# Fitting an antibody to an arginine-rich helix-turn-helix surface

How does an antibody grip a surface made largely of arginines and small polar side chains? Charged and hydrogen-bonding groups give up water when buried, and each needs a well-placed partner in return. Here that surface belongs to a helix-turn-helix domain protein from Rhodobacterales.

Target sequence: MPDADDALLEAFAKILRKQRTAAGLSQEELAHRAGVSMRYVSLLESRRHQPSLATIHGLCQGLGLSMVELIGAVEAEFSERGQH

Starting antibody Fv: VH: QVQLEQSGAEVKKPGSSVKVSCKASGPISLDSEVSWVRQAPGQGLEWMGRIETNSGKTNYAQKFQGRVTFTADKSTATSYMELRSLKSEDTAVYYCARTDFPPPGVDVEVWGLGTTVTVSS VL: DIVMTQSPLSLPVIPGEPASISCRSSQSLLSSDGNNFLDWYLQKPGQSPQLLIYLASNRASGVPDRFSGSGSGTDFTLTISRVEAEDVGVYYCLQDLDSEPHTFGGGTKLEIK

Modelled complex:
Amino acid sequence: MPDADDALLEAFAKILRKQRTAAGLSQEELAHRAGVSMRYVSLLESRRHQPSLATIHGLCQGLGLSMVELIGAVEAEFSERGQH
Amino acid sequence: QVQLEQSGAEVKKPGSSVKVSCKASGPISLDSEVSWVRQAPGQGLEWMGRIETNSGKTNYAQKFQGRVTFTADKSTATSYMELRSLKSEDTAVYYCARTDFPPPGVDVEVWGLGTTVTVSS
Amino acid sequence: DIVMTQSPLSLPVIPGEPASISCRSSQSLLSSDGNNFLDWYLQKPGQSPQLLIYLASNRASGVPDRFSGSGSGTDFTLTISRVEAEDVGVYYCLQDLDSEPHTFGGGTKLEIK
Repeated sequence: MPDADDALLEAFAKILRKQRTAAGLSQEELAHRAGVSMRYVSLLESRRHQPSLATIHGLCQGLGLSMVELIGAVEAEFSERGQH
Repeated sequence: QVQLEQSGAEVKKPGSSVKVSCKASGPISLDSEVSWVRQAPGQGLEWMGRIETNSGKTNYAQKFQGRVTFTADKSTATSYMELRSLKSEDTAVYYCARTDFPPPGVDVEVWGLGTTVTVSS
Repeated sequence: DIVMTQSPLSLPVIPGEPASISCRSSQSLLSSDGNNFLDWYLQKPGQSPQLLIYLASNRASGVPDRFSGSGSGTDFTLTISRVEAEDVGVYYCLQDLDSEPHTFGGGTKLEIK
């Protein structure tokens, strides 16, 4: 059974990449807008690091989304992966 | 700029353990990672593992399986590496390296000066 | 563990000339996000290591533009376009693919002739 933290971070990574590419942004462009490094955006999209609320907020600013929109999408993805 | 202060040199007997500290000072982020790397005399760098300081999540090199523990104390910005069942082959300089993922978007990786651990039989 | 193989082991260079260091991995370092999780470090004599290149080709803050990284998958190269005396030391590649424990290459000692 996969670790719930791993499944949540996997859902976050998938949704972050989906929203970034839908907005037409490179990892570097999102990082610049969000006030984080491009290296960190890559790490988050590869599930290496769990973001703080401050980081999530910055990513939302860069994506043009509210935190509710981003986290809602993450929750939906996480629930679908669990399906139980 | 973040600076890392490592604990002092240690001389240990085989079979004992050592706990090296790595304290960060200056501007740090909640989203940060500390890696531990060692270097035996005259040898190359050897990655021991890493810890995410916010979550406490660790990843250890297979070679150190069961012998090493990393911890992080967020309130003091201090990370620890404990290596148990020491052998003469564990004689090395032990480095910590910290990456903060801070706003504004500069990825700063800082290394400690190293802690010499000597294991003599 | 992913095995990282560097060549050459020793690299004597005349100042002002280019230098090239190779790193090969036993498996692909290409992640699902399209990045190669390969970093380059320099350890100058008597100093702690310092990050030069991350994600195969991105220079770390403060690293001169004479340093560049290239490659993808399993084959990577660090290039110094014009070697300076301050560039002496041992260069290491590091794979930091999240699905595997990270590993360093064996190192390449760069020396001035």

All structures and outcomes here come from computed predictions, and real binding may differ. Antibody residues carry HC (heavy chain) or LC (light chain), numbered sequentially along each chain; unmarked residues are the target's. Each variant is compared with the working design, the best so far.

## Valine in place of HC Pro102, asparagine in place of HC Asp107, serine in place of LC Asp98

HC Pro102 grazes Gly35 and Val36, HC Asp107 pairs with Arg39, and LC Asp98 rests against Arg48. What does removing two acids do?

Predicted binding is about the same, and the working design stays. The HC Asp107 salt bridge disappears, perhaps offset as valine packs against Val36 and serine bonds to the Ser46 backbone.

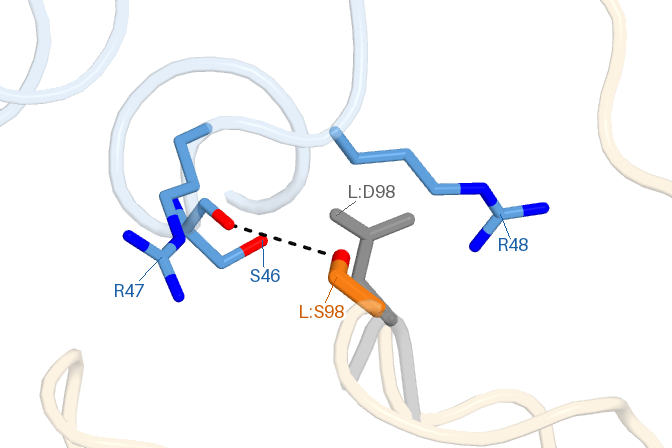
Serine in place of LC Asp98 near Ser46, Arg47 and Arg48, with old side chains gray, new ones orange and target residues blue. These views use one predicted model apiece and draw its polar contacts as dashes; some don't hold up in repeat predictions, and the text doesn't count them.

## Glutamine in place of HC Asp31, tyrosine in place of HC Gly105, threonine in place of LC Asp33

HC Asp31 hydrogen-bonds to Tyr40, Ser52 and Thr55, and LC Asp33 to Gln27 and Ser42; HC Gly105 brushes Val36. Can other polar groups serve?

The variant is predicted to bind worse. Glutamine reaches only the Gln50 backbone and threonine leans on Arg17. Losing both bonding networks probably outweighs tyrosine's contact with Gly35.

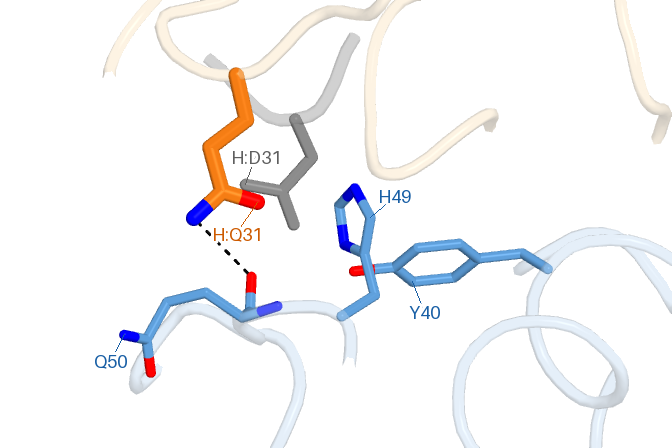
Glutamine in place of HC Asp31 near Tyr40, His49 and Gln50, with the old binder overlaid on the new pose.

## Serine in place of HC Asp31, glycine in place of LC Ser32

HC Asp31 has its three partners, while LC Ser32 bonds to Arg17 through its backbone. Will smaller residues do?

This pair is predicted to bind more weakly. Glycine preserves the backbone bond, but serine holds only Tyr40, making HC Asp31 the likelier loss.

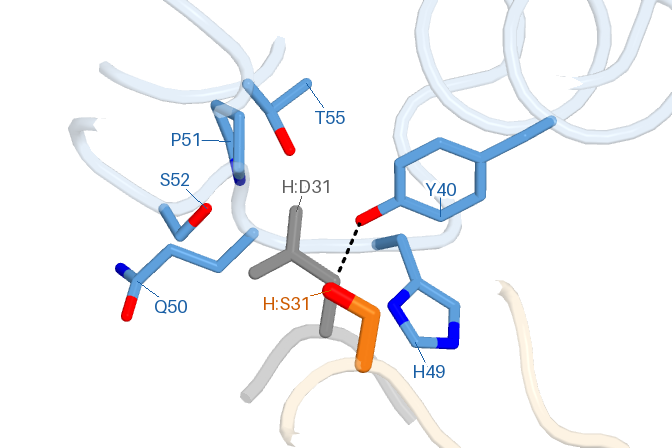
Serine in place of HC Asp31 near Tyr40, Ser52 and Thr55.

## Tyrosine in place of HC Phe101, isoleucine in place of LC Asp39

HC Phe101, in the third heavy-chain loop, lies against Tyr40, Leu43 and His49. LC Asp39 pairs with Arg39. What follows from adding a hydroxyl and removing a charge?

The variant is predicted to bind better and becomes the working design. Tyrosine keeps the ring's contacts and adds Arg39, which isoleucine hardly reaches. Broader packing may compensate for the salt bridge.

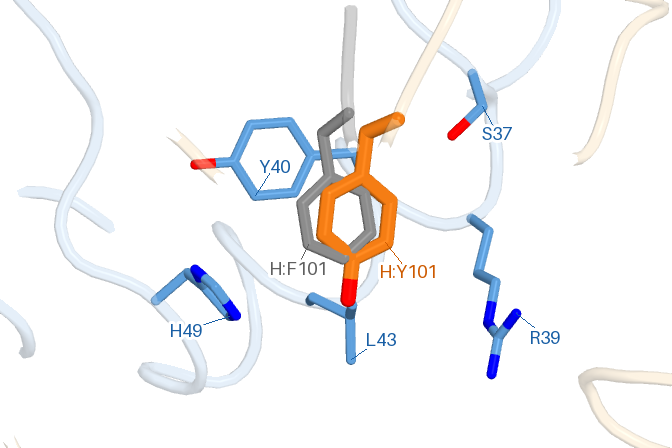
Tyrosine in place of HC Phe101 near Arg39, Tyr40, Leu43 and His49.

## Serine in place of HC Pro104, glutamate in place of LC Asp96, aspartate in place of LC Ser99

HC Pro104 packs against Ala31, His32, Gly35 and Val36. LC Asp96 pairs with Arg48, and LC Ser99 has no stable partner. How does a more acidic light-chain loop fare?

It is predicted to bind more tightly, and all three changes are kept. Glutamate's extra reach likely helps, as it bridges Arg39 and Arg47. Serine only skims Gly35, but neighbouring HC Gly105 gains a backbone bond there. The new aspartate finds no lasting contact.

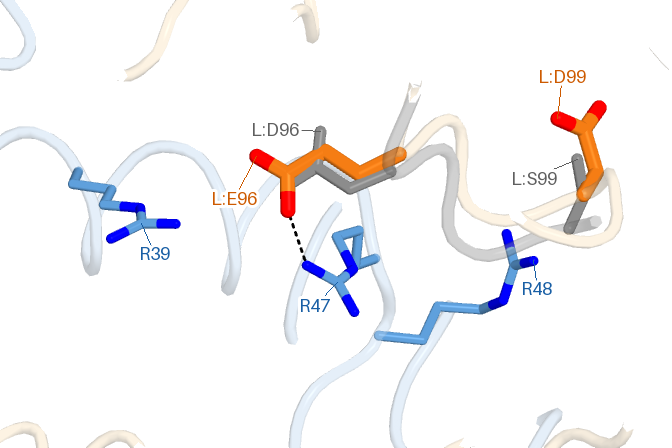
Glutamate in place of LC Asp96 and aspartate in place of LC Ser99 near Arg39, Arg47 and Arg48.

## Isoleucine in place of HC Thr99, leucine in place of HC Gly105

HC Thr99 has no regular partner; HC Gly105 bonds to Gly35, backbone to backbone. What does hydrophobic bulk bring?

Binding is predicted to be worse. Isoleucine scarcely meets Arg39. Leucine packs against His32 and Gly35, but the backbone bond goes and HC Asp31 loosens, suggesting a shifted heavy chain.

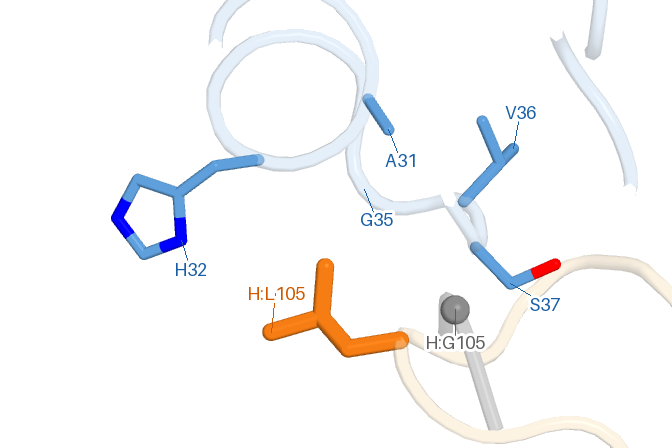
Leucine in place of HC Gly105 near His32 and Gly35.

## Asparagine in place of HC Ser55, leucine in place of HC Gly105, arginine in place of LC Phe37

HC Ser55 touches Gln50, HC Gly105 holds Gly35, and LC Phe37 lies against Ser46 and Arg47. How does leucine fare in this company?

The variant is predicted to bind more weakly. Arginine bonds to Ser42 and Ser46, but asparagine loses Gln50. The Gly35 backbone bond again disappears, a plausible shared cost.

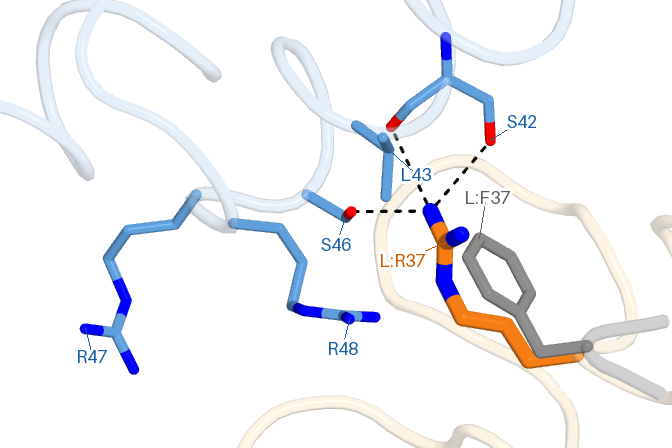
Arginine in place of LC Phe37 near Ser42, Ser46 and Arg47.

## Arginine in place of HC Ser32, leucine in place of HC Ser104, arginine in place of LC Ser31

The heavy-chain serines graze His49 and Gly35 respectively, while LC Ser31 bonds to Ser46. Is there room for larger residues?

This variant is predicted to bind far worse. Leucine gains a backbone bond to Gly35, but the Ser46 bond is lost and neither arginine finds a firm partner. Positive charge facing a positive surface may explain the large drop.

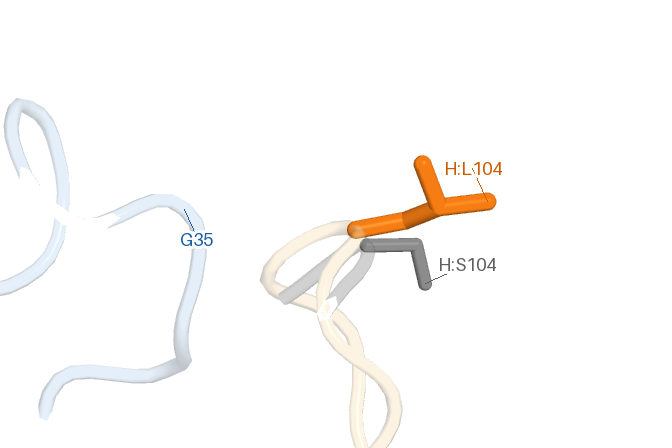
Leucine in place of HC Ser104 beside Gly35.

## Valine in place of HC Glu52, tyrosine in place of HC Asp107, isoleucine in place of LC Leu55

HC Glu52 contacts His49 and the Gln50 backbone, HC Asp107 bonds to Ser37, and LC Leu55 covers Met38 and Arg39. Can packing substitute for acids?

Much weaker binding is predicted. Isoleucine keeps leucine's contacts, valine retains only His49, and tyrosine turns to Arg39. Losing two negative charges together may be responsible.

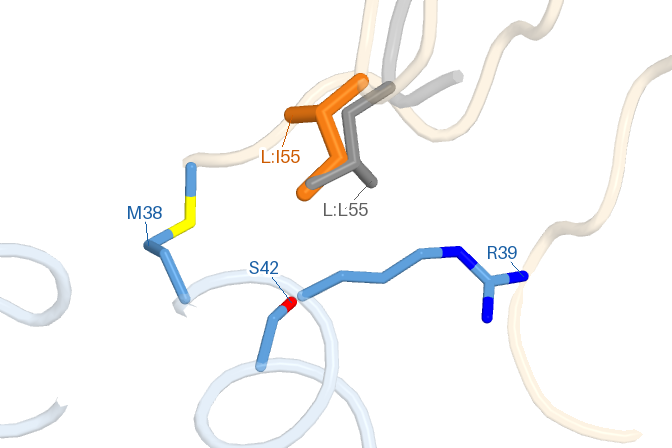
Isoleucine in place of LC Leu55 near Met38, Arg39 and Ser42.

## Tryptophan in place of HC Arg50, histidine in place of LC Ser31, glutamine in place of LC Asp98

HC Arg50 sits near the like-charged Arg47, LC Ser31 bonds to Ser46, and LC Asp98 now pairs with Arg48. What is the balance?

The variant is predicted to bind worse. Tryptophan removes the repulsion and HC Glu33 pairs with Arg48, but histidine and glutamine offer only packing where there were polar bonds, possibly the greater cost.

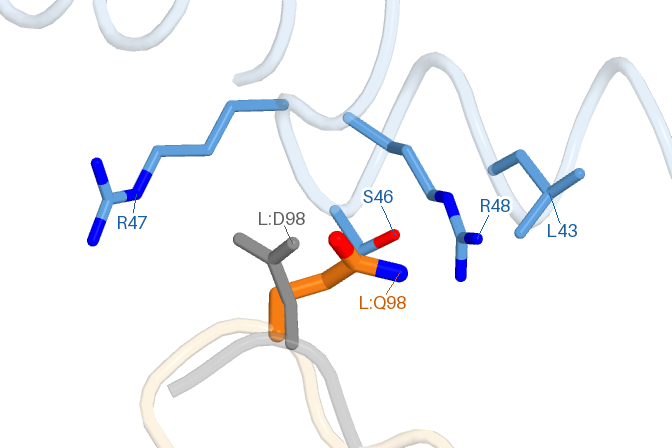
Glutamine in place of LC Asp98 near Ser46, Arg47 and Arg48.

## Lysine in place of HC Gly105, arginine in place of LC Phe37

The glycine holds Gly35, and the phenylalanine meets Ser46 and Arg47. How do two long bases fit?

Together they are predicted to bind more weakly. Arginine bonds to Ser42 and Ser46 but approaches Arg48. Lysine forfeits the Gly35 backbone bond and HC Asp31 releases Tyr40, again suggesting a displaced heavy chain.

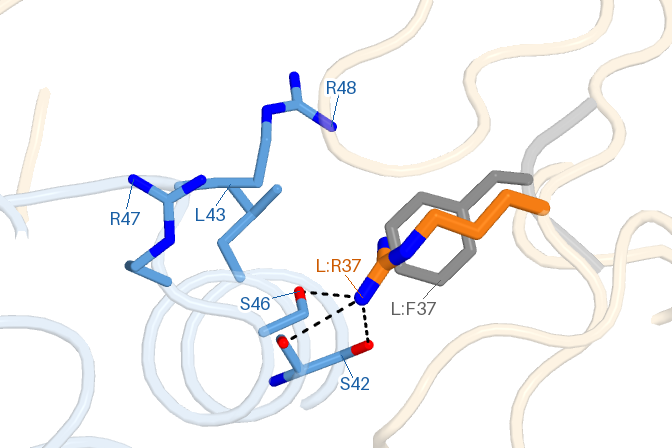
Arginine in place of LC Phe37 near Ser42, Ser46 and Arg48.

## Lysine in place of HC Arg50, tyrosine in place of LC Asp33, phenylalanine in place of LC Glu96

HC Arg50 neighbours Arg47, LC Asp33 bonds to Gln27, Ser42 and Ser46, and LC Glu96 bridges Arg39 and Arg47. Can rings do the acids' work?

Predicted binding is far worse. Tyrosine swings to Arg17, phenylalanine makes only a backbone bond to Arg48, and lysine brings its charge near Arg48. The lost carboxylate networks are the likely cause.

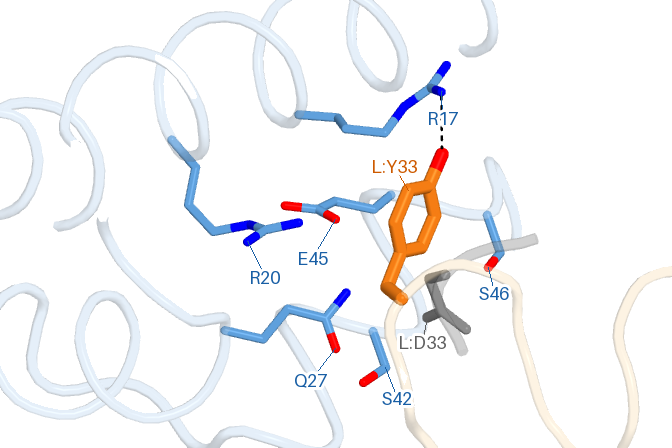
Tyrosine in place of LC Asp33 near Arg17, Gln27, Ser42 and Ser46.

## Arginine in place of LC Phe37, aspartate in place of LC Ile39, tyrosine in place of LC His102

LC Phe37 meets Ser46 and Arg47, while LC Ile39 and LC His102 just brush Arg39 and Arg47 respectively. What happens when all three change?

This combination is predicted to bind better and becomes the working design. Arginine bonds to Ser42, aspartate restores its Arg39 salt bridge, and tyrosine both packs against and bonds to Arg47. Engaging the two target arginines probably helps, though no change is tested alone.

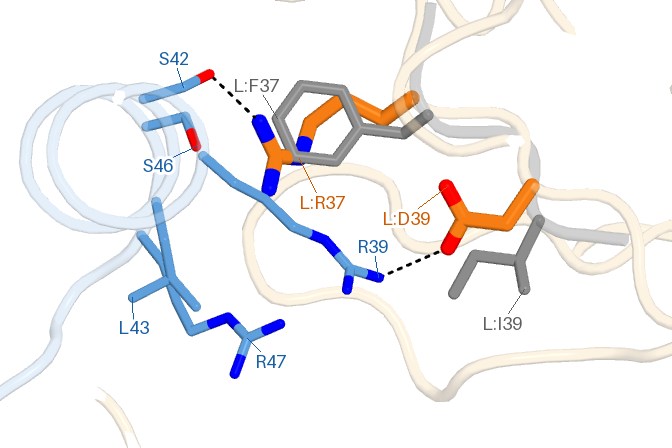
Arginine in place of LC Phe37 and aspartate in place of LC Ile39 near Arg39, Ser42 and Arg47.

## Phenylalanine in place of HC Tyr101, serine in place of HC Pro103, tryptophan in place of HC Gly105

HC Tyr101 rests on Tyr40, HC Pro103 grazes Gly35, and HC Gly105 bonds to it. How does this loop take remodelling?

The variant is predicted to bind worse. Phenylalanine adds Leu43 and His49, serine drifts free, and tryptophan engages His32. The Gly35 backbone bond and HC Asp31's bonds to Ser52 vanish, perhaps because bulk moves the loop.

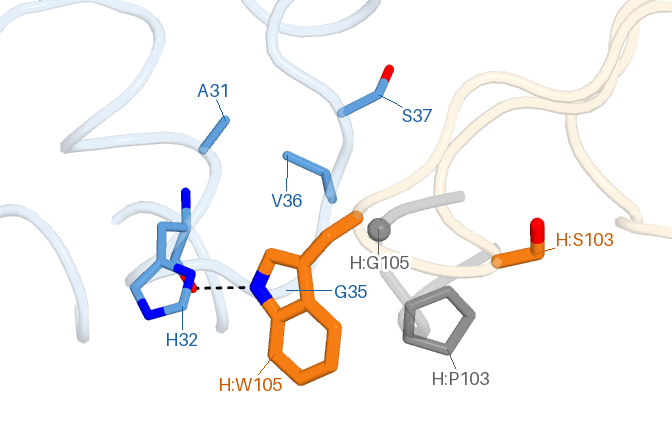
Tryptophan in place of HC Gly105 and serine in place of HC Pro103 near His32 and Gly35.

## Asparagine in place of HC Asp31, lysine in place of LC Gly34, lysine in place of LC Tyr102

HC Asp31 bonds to Tyr40, Ser52 and Thr55, LC Gly34 has no steady partner, and LC Tyr102 holds Arg47. What does a more positive antibody do?

It is predicted to bind much more weakly. Asparagine keeps its bonds to Ser52 and Thr55 but not Tyr40. LC Lys34 finds no partner, and LC Lys102 faces Arg47, probably replacing attraction with repulsion.

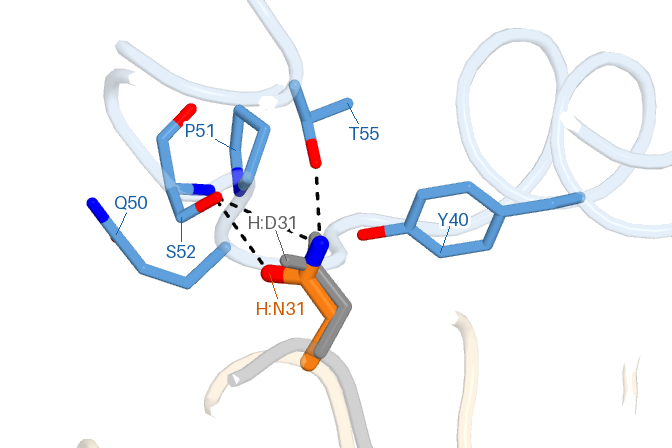
Asparagine in place of HC Asp31 near Tyr40, Ser52 and Thr55.

## Threonine in place of HC Ser55, leucine in place of LC Tyr54, alanine in place of LC Leu55

HC Ser55 touches Gln50, framework residue LC Tyr54 lies against Arg39, and LC Leu55 covers Met38 and Arg39. Will leaner light-chain packing suffice?

The variant is predicted to bind far worse. Threonine and leucine keep their partners, but alanine reaches neither Met38 nor Arg39, and HC Glu33 loses its Arg47 salt bridge. Uncovering the hydrophobic patch likely contributes.

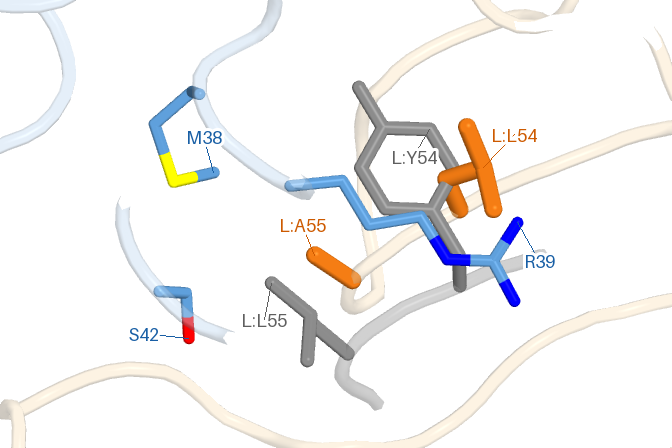
Alanine in place of LC Leu55 and leucine in place of LC Tyr54 near Met38 and Arg39.

## What this target wants

The best design carries HC Tyr101, HC Ser104, LC Arg37, LC Glu96, LC Asp99 and LC Tyr102, with LC Asp39 restored. It is predicted to bind far better than the start, with a confidently modelled interface.

Final sequence: VH: QVQLEQSGAEVKKPGSSVKVSCKASGPISLDSEVSWVRQAPGQGLEWMGRIETNSGKTNYAQKFQGRVTFTADKSTATSYMELRSLKSEDTAVYYCARTDYPPSGVDVEVWGLGTTVTVSS VL: DIVMTQSPLSLPVIPGEPASISCRSSQSLLSSDGNNRLDWYLQKPGQSPQLLIYLASNRASGVPDRFSGSGSGTDFTLTISRVEAEDVGVYYCLQELDDEPYTFGGGTKLEIK

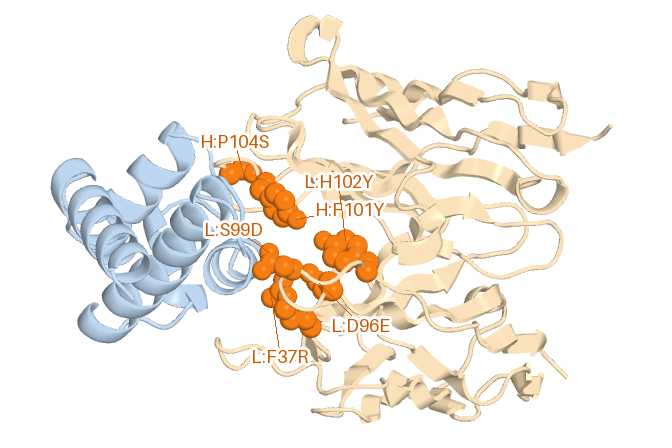
The whole final complex, with the target pale blue, the binder pale orange and side chains that differ from the start as orange spheres.

The predictions favor acids facing the target's arginines: HC Glu109, LC Asp39 and LC Glu96 at Arg39, HC Glu33 at Arg47, and LC Asp99 at Arg48. They also favor short carboxylates among its polar groups, with HC Asp31 at Tyr40, Ser52 and Thr55, and LC Asp33 at Gln27 and Ser42. Substantial side chains supply the packing: HC Tyr101 on Tyr40, LC Tyr102 on Arg47, LC Tyr54 on Arg39 and LC Leu55 on Met38.

They disfavor enlarging HC Gly105, trimming the cover over Met38, and adding positive charge that lacks a partner, although LC Arg37 is accommodated beside Ser42. Since every variant combines changes, these preferences remain inferences.